# Tuning a minibinder against a bacterial acyloxyacyl hydrolase

The starting design was a 64-residue, four-helix minibinder aimed at acyloxyacyl hydrolase from Ignavibacterium sp.

Target sequence: MKDSISESIQRLIIILLLLSPYLLAQETEQESNFSIGIGNSLYNNIKTNQLIIFYKLNELSPNIGDFNINSDANFELISINSSRIMVVGFVPMLRYNLHIRNVNLFFSGGIGFNFLNNHNIGTRNLGGHFIFSDMISAGIKILDSDFMSIEMSYLIRHISNAGIFDSNEGFNSQYLVFTLAI

Starting binder: LSEKLEKLLRKGGITLAFFYVFALDDEELEFMFSAAAGFFGITDPEERKELYKEFKEFMDSLLQ

Here is the predicted structure of the unmutated complex.
């Protein structure tokens, strides 16, 4: 059982400090890239608290100009009323980087595959436990140093079964996302 | 800790810590852990179950 958000954040901080020897170990084969987002539904009549985590699994692209392609794992929690829905998935993401003056912007989009632990989000029926996701985002690099970068972005995410099942109401979300790359 | 659990913590420890703190119950935690372990390369379901038990015991001990 989880208590308040504040207590959960305190526990998270303590655990991250205690795990620091493992989190700081060098033996990763790829650049660490971690994103956390907070958000809500885009429906006026549906109130949610939502959390999403992205973890970069692979860099798929050869760089073609300012474009690259990555594949990410996503881990999403959607809280509505007294219930929670967990979504896990895999999403190839196309990213476009734009350099204007002293500002680094980026735009991303992707289509992914996801599993839910429940096929309903409140009263919206997604038709099954296997769904697709569509995402678009735009963001800005707010810190770029030799050893780390931090980005902030706005993400719109749609999940649906794309007509595979009889019921397909879909669910639309927005997120503010922070990304740390080391 | 087993070598595989250490590797998982190095690859996705922040993600796993998030799951541990925010999951409502053991079923949710195991679901998220198994998905993450699979993405990080542990493809055998029985191995993921064993690693989950090890993960849970380790994380519980950190807060003792």
């Amino acid at each position: 059982m989880k208590d308040s958000i504040s207590e959960s954040i305190q526990r998270l901080i303590i655990i991250l400090l205690l795990l620091s020897p493992y989190l700081l170990a060098q033996e990763t084969e790829q650049e660490s890239n971690f994103s956390i987002g907070i958000g809500n539904s885009l429906y006026n009549n549906i109130k949610t608290n939502q959390l999403i985590i992205f973890y970069k699994l692979n860099e798929l692209s050869p760089n073609i100009g300012d474009f690259n392609i990555n594949s990410d794992a996503n881990f999403e929690l959607i809280s509505i009323n007294s219930s929670r829905i967990m979504v896990v998935g895999f999403v190839p993401m196309l990213r476009y980087n734009l350099h204007i003056r002293n500002v680094n912007l980026f735009f991303s989009g992707g289509i992914g595959f996801n599993f839910l632990n429940n096929h309903n989000i409140g009263t919206r029926n997604l038709g099954g436990h296997f769904i697709f996701s569509d995402m678009i985002s735009a963001g800005i690099k707010i810190l770029d140093s030799d050893f780390m970068s931090i980005e902030m972005s706005y993400l719109i995410r749609h999940i649906s079964n794309a007509g595979i099942f009889d019921s397909n109401e879909g669910f639309n979300s927005q997120y503010l996302v922070f990304t740390l790359a080391i | 800790l087993s070598e595989k659990l250490e590797k998982l913590l190095r690859k996705g420890g922040i993600t796993l810590a998030f799951f541990y703190v925010f999951a409502l119950d053991d079923e949710e935690l195991e679901f998220m852990f198994s998905a993450a372990a699979g993405f990080f390369g542990i493809t055998d379901p029985e191995e993921r179950k064993e690693l989950y038990k090890e993960f849970k015991e380790f994380m519980d001990s950190l807060l003792q």

The binder's first and fourth helices lay along a helix near the target's N-terminus. Its third helix rested on a hydrophobic patch of strands around the target's Phe75, and its second touched both surfaces. The structures and binding effects here are all computed predictions, not measurements.

Each round mutated the best design so far, called the template.

## Round 1

Changing leucine 24 to proline was expected to hurt. This loop leucine had leaned against the target's Arg84, and the variant could not be placed reliably. Proline may have constrained the turn between the second and third helices.

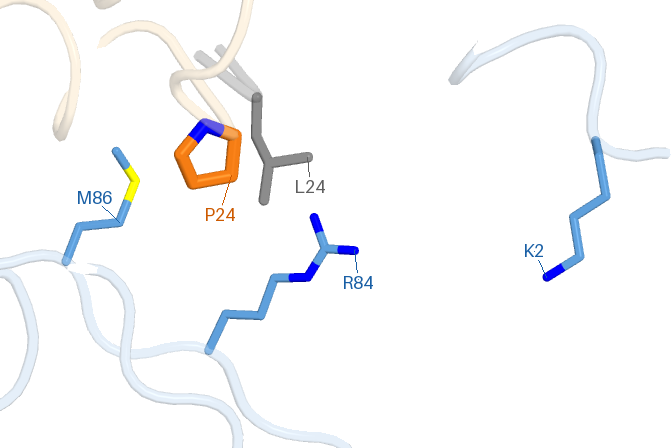
Leucine 24 to proline near the target's Lys2, Arg84 and Met86, with the old side chain gray, the new one orange and target residues blue. These views use one predicted model apiece and draw its polar contacts as dashes; the text follows the consensus of the predictions, so the two can differ.

## Round 2

With glutamate 6 to methionine, the modelled interface deteriorated. The first-helix glutamate had touched the target's Tyr22. Methionine can suit an aromatic neighbor, but its placement was too uncertain to explain the loss.

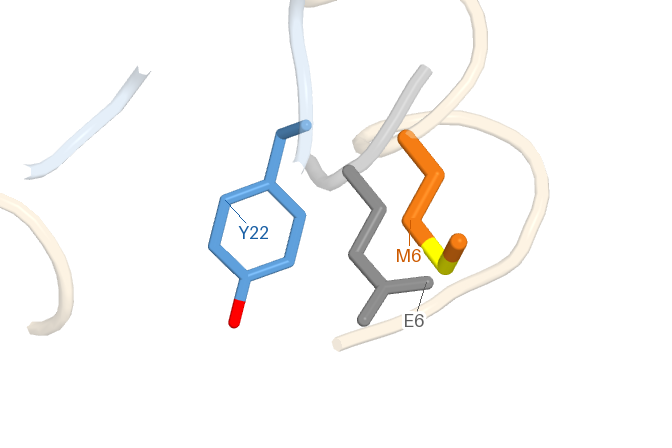
Glutamate 6 to methionine beside the target's Tyr22.

## Round 3

Alanine 17 to valine plus phenylalanine 40 to isoleucine scored below the template. The second-helix alanine had grazed the target's helix, while the third-helix phenylalanine met its Tyr55 and Leu57. No dependable arrangement emerged. Both replacements branch near the backbone, which helices tend to disfavor, and either could have been responsible.

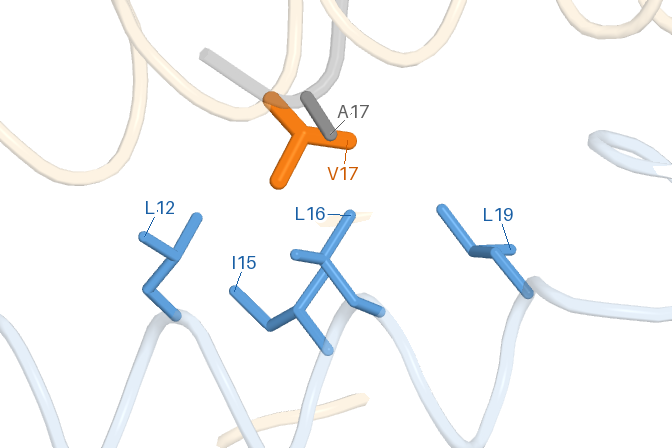
Alanine 17 to valine among the target's Leu12, Ile15, Leu16 and Leu19.

## Round 4

Phenylalanine 39 to arginine was predicted to bind more weakly. The third-helix ring had nestled among the target's Leu57, Ala73, Phe75, Gly89 and Phe90. A charge probably suited that oily patch poorly, though the variant's position was unresolved.

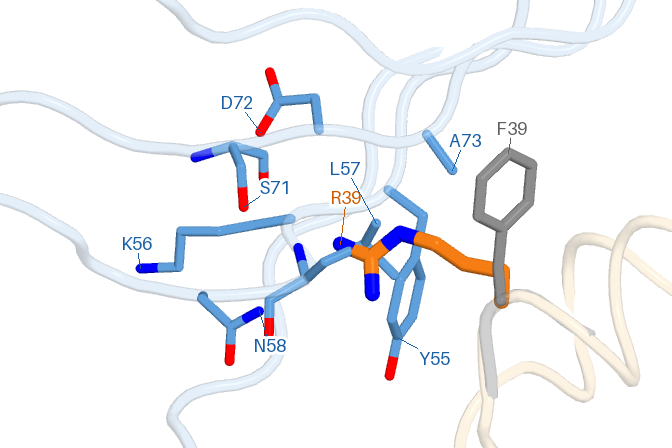
Phenylalanine 39 to arginine, laid onto the template's pose, near the target's Tyr55, Leu57 and Ala73.

## Round 5

Combining leucine 24 to glutamate with methionine 59 to phenylalanine weakened the modelled interaction. The leucine had met the target's Arg84, and the fourth-helix methionine its Ile15 and Leu19. Without a trustworthy model of the complex, neither a new charge pair nor crowding by the ring could be established.

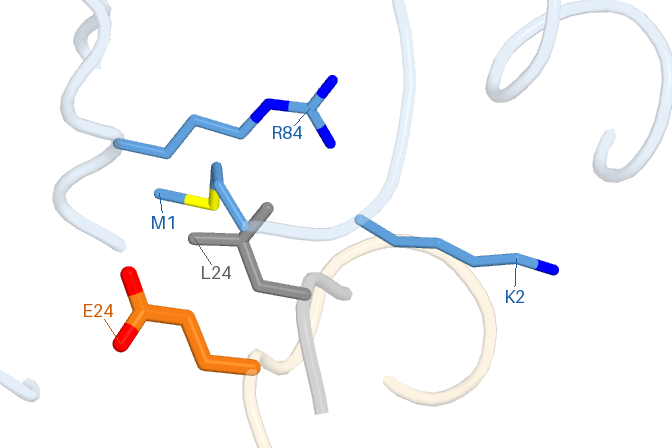
Leucine 24 to glutamate near the target's Lys2 and Arg84.

## Round 6

Phenylalanine 31 to asparagine, together with leucine 63 to methionine, was expected to hurt. The third-helix ring had covered the target's Val88 and Asn117, and the fourth-helix leucine touched its Ile15. The new contacts were uncertain. Small, polar asparagine offers less hydrophobic surface, but the two effects could not be separated.

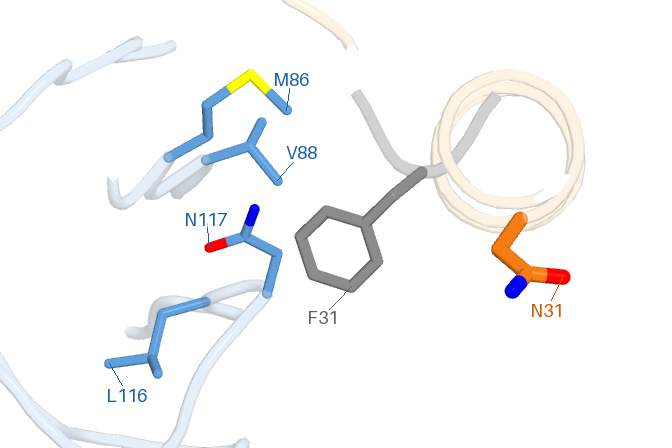
Phenylalanine 31 to asparagine near the target's Met86, Val88 and Asn117.

## Round 7

The modelled interface deteriorated with leucine 1 to phenylalanine and leucine 24 to lysine. The terminal leucine had contacted the target's Tyr22, and the loop leucine its Arg84. Lysine might repel that arginine, although the binder was not placed firmly enough to blame either mutation.

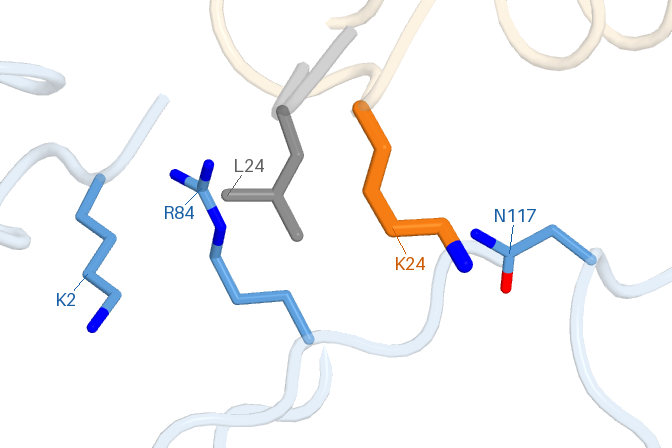
Leucine 24 to lysine near the target's Lys2, Arg84 and Asn117.

## Round 8

Methionine 32 to tryptophan scored below the template, which remained the starting design. From the third helix, methionine had reached between the target's Phe75, Leu77, Met86 and Val88. The variant found no convincing fit, perhaps because the double ring was too bulky.

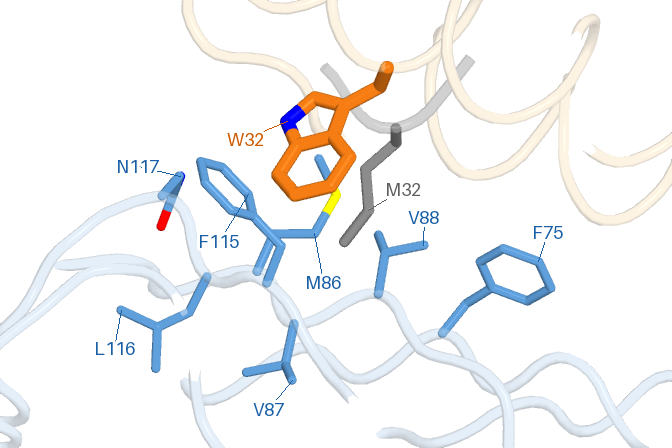
Methionine 32 to tryptophan near the target's Phe75, Met86 and Val88.

## Round 9

Methionine 32 to phenylalanine was predicted to bind far more tightly and became the template. The ring kept methionine's partners and also touched the target's Glu76. Elsewhere, the binder's Lys11 met the target's Glu29, and the backbones of binder Lys11 and Ile14 hydrogen-bonded to the target's Glu31. A single rigid ring seemed to fill the hydrophobic site without tryptophan's excess bulk.

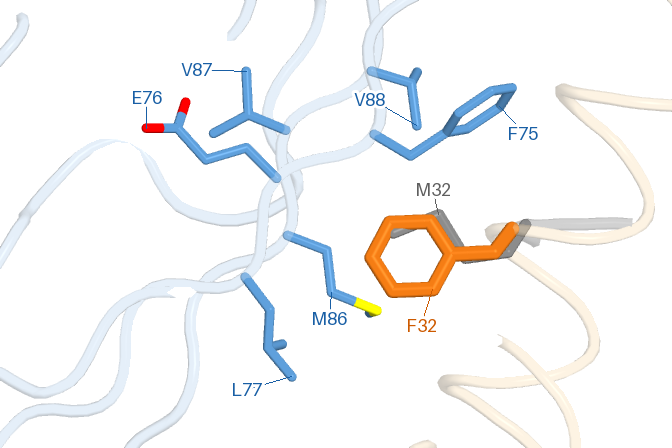
Methionine 32 to phenylalanine among the target's Phe75, Glu76, Leu77, Met86 and Val88.

## Round 10

Leucine 24 to glutamate, this time alone, made the modelled interaction much weaker. Glutamate kept leucine's contact with the target's Arg84 and added a salt bridge, while the binder's Thr15 gained the target's Phe75. However, binder Lys11 lost its links to the target's Glu29 and Glu31, and binder Arg10 left the target's Ala25. Those distant losses may have outweighed the charge pair.

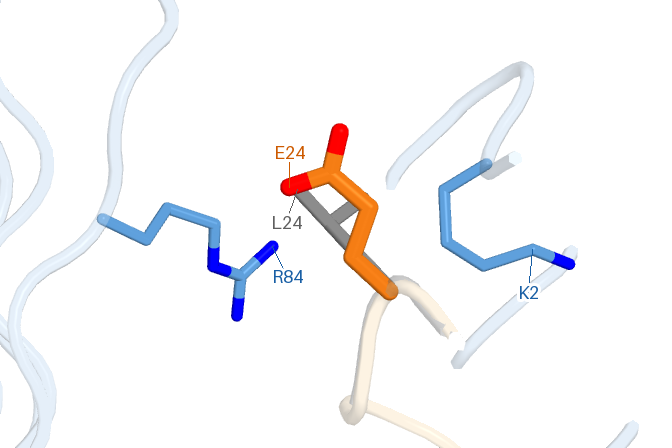
Leucine 24 to glutamate beside the target's Lys2 and Arg84.

## Round 11

Alanine 35 to proline was expected to hurt badly. The alanine had sat against the target's Phe75 and Val88, and the variant had no well-defined placement. Proline cannot donate a backbone hydrogen bond, so it probably distorted the third helix.

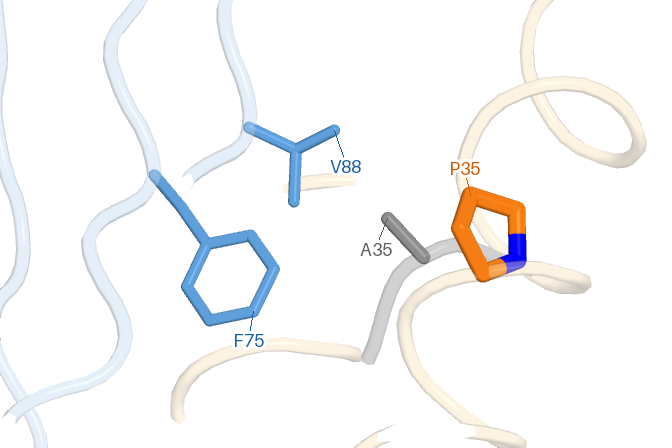
Alanine 35 to proline near the target's Phe75 and Val88.

## Round 12

Phenylalanine 31 to alanine with alanine 36 to phenylalanine scored far below the template. In the third helix, Phe31 had spanned the target's Met86, Val88, Phe115 and Asn117, while Ala36 touched its Phe75. The resulting complex was uncertain. Losing the ring at 31 was a plausible cause, consistent with round 6, but it was never tested alone.

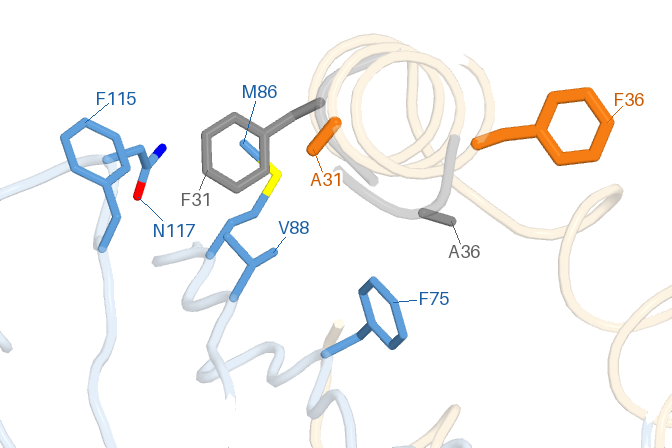
Phenylalanine 31 to alanine and alanine 36 to phenylalanine, laid onto the template's pose, near the target's Phe75, Val88 and Phe115.

## Round 13

Pairing alanine 35 to proline with phenylalanine 40 to leucine sharply weakened the modelled interaction. The alanine had touched the target's Phe75 and Val88, and the ring its Tyr55. The binder could not be positioned with confidence. Proline alone had done similar damage, so this revealed little about the leucine.

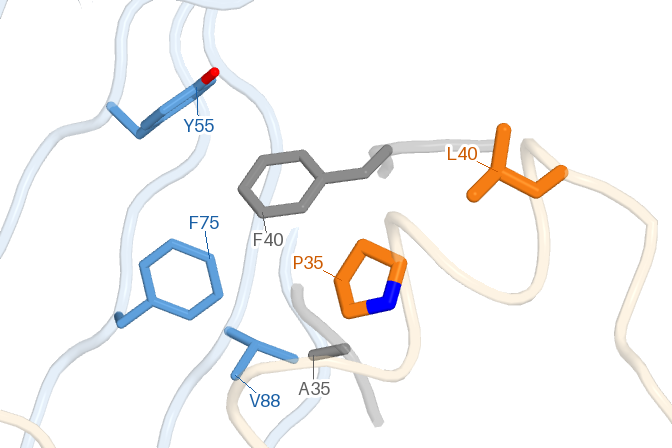
Alanine 35 to proline and phenylalanine 40 to leucine, laid onto the template's pose, near the target's Tyr55, Phe75 and Val88.

## Round 14

Threonine 15 to isoleucine was predicted to bind more weakly. The second-helix threonine had touched the target's Phe34 and hydrogen-bonded to its Glu31 through both backbone and side chain. Isoleucine, lacking a hydroxyl, met the target's Tyr55 and Phe75 instead. Binder Lys11 and Ile14 also lost their bonds to that glutamate, suggesting that threonine had supported a small polar network.

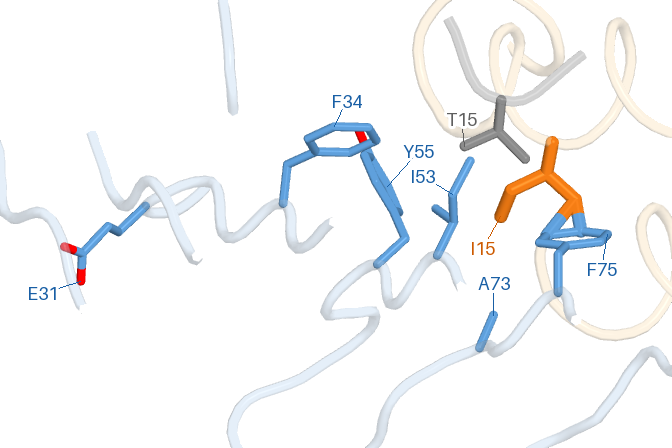
Threonine 15 to isoleucine near the target's Glu31, Phe34, Tyr55 and Phe75.

## Round 15

With phenylalanine 18 to alanine and alanine 36 to phenylalanine, the modelled interface improved, and both mutations were carried forward. Shrinking position 18 in the second helix gave up the target's Leu12, Ile36 and Ile53 but kept its Phe34. The new ring at 36 added the target's Tyr55 to alanine's contact with Phe75.

The binder's Phe22 gained the target's Ile36 and Leu51, and binder Ile14 gained target Leu16, while the first helix lost contacts with the target's Tyr22. Redistributing bulk may have let the binder settle differently, though neither mutation could be credited alone.

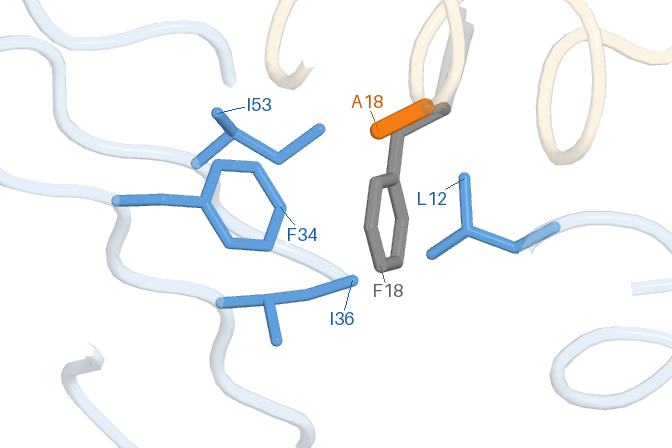
Phenylalanine 18 to alanine near the target's Leu12, Phe34, Ile36 and Ile53.

## Round 16

Leucine 24 to glutamate plus glutamate 27 to glycine scored above the template and replaced it. The leucine had touched the target's Lys2 and Arg84; glutamate kept only the arginine, forming a salt bridge. Position 27, in the third helix, went from brushing the target's Met86 to no lasting contact, and binder Glu28 lost the target's Leu77.

The same bridge had accompanied a large predicted loss in round 10, so context evidently mattered. Glycine's flexibility, the removal of a nearby negative charge or the previous round's mutations might explain the difference.

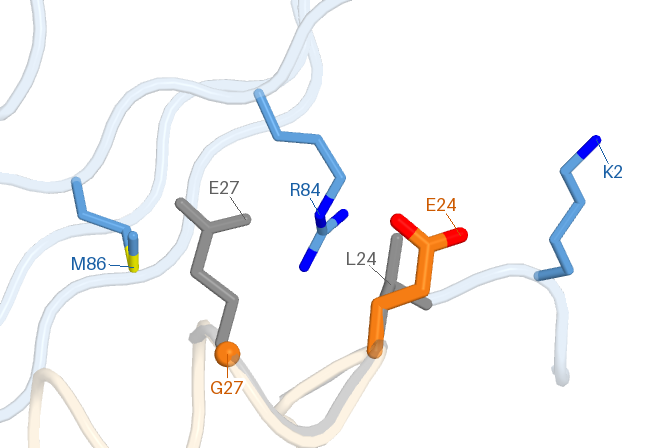
Leucine 24 to glutamate and glutamate 27 to glycine near the target's Lys2, Arg84 and Met86.

## Round 17

Lysine 11 to leucine with phenylalanine 22 to leucine was expected to hurt severely. The first-helix lysine had hydrogen-bonded to the target's Tyr55 through its backbone, and the second-helix ring had met the target's Ser8, Ile36 and Leu51. No reliable complex emerged. Leucine could retain a backbone bond, making the smaller side chain at 22 a suspect, but only tentatively.

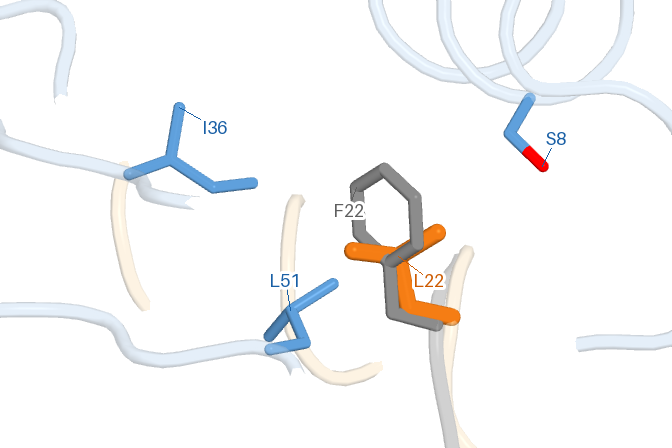
Phenylalanine 22 to leucine, laid onto the template's pose, near the target's Ser8, Ile36 and Leu51.

## What this target wants

The round 16 design was the best overall, with a confidently modelled interface, and was predicted to bind far more tightly than the start. It carried Ala18, Glu24, Gly27, Phe32 and Phe36.

Final binder: LSEKLEKLLRKGGITLAAFYVFAEDDGELEFFFSAFAGFFGITDPEERKELYKEFKEFMDSLLQ

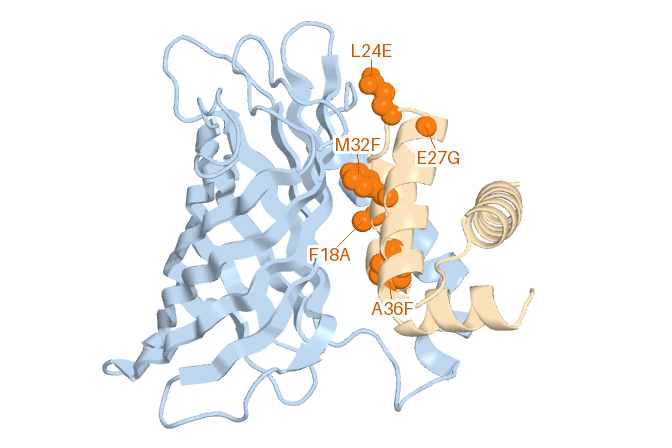
The final complex, with the target pale blue, the binder pale orange and side chains that differ from the start as orange spheres.

The predictions favored an aromatic third helix against the target's strands around Tyr55, Phe75 and Val88. The clearest evidence supported phenylalanine at binder positions 32 and 39, with alanine at 35. Phenylalanines at 22, 31, 36 and 40, and alanine at 18, were supported only by paired mutations. Hydrophobic binder residues 58, 59, 62 and 63 covered the target's helix.

Among polar contacts, the predictions favored binder Thr15 hydrogen-bonding to the target's Glu31. Binder Glu28 and Glu24 paired with the target's Arg84, but Glu24 was favored only alongside Gly27 on the later template. The predictions argued against proline at binder positions 24 and 35, methionine at 6, isoleucine at 15, tryptophan at 32 and arginine at 39.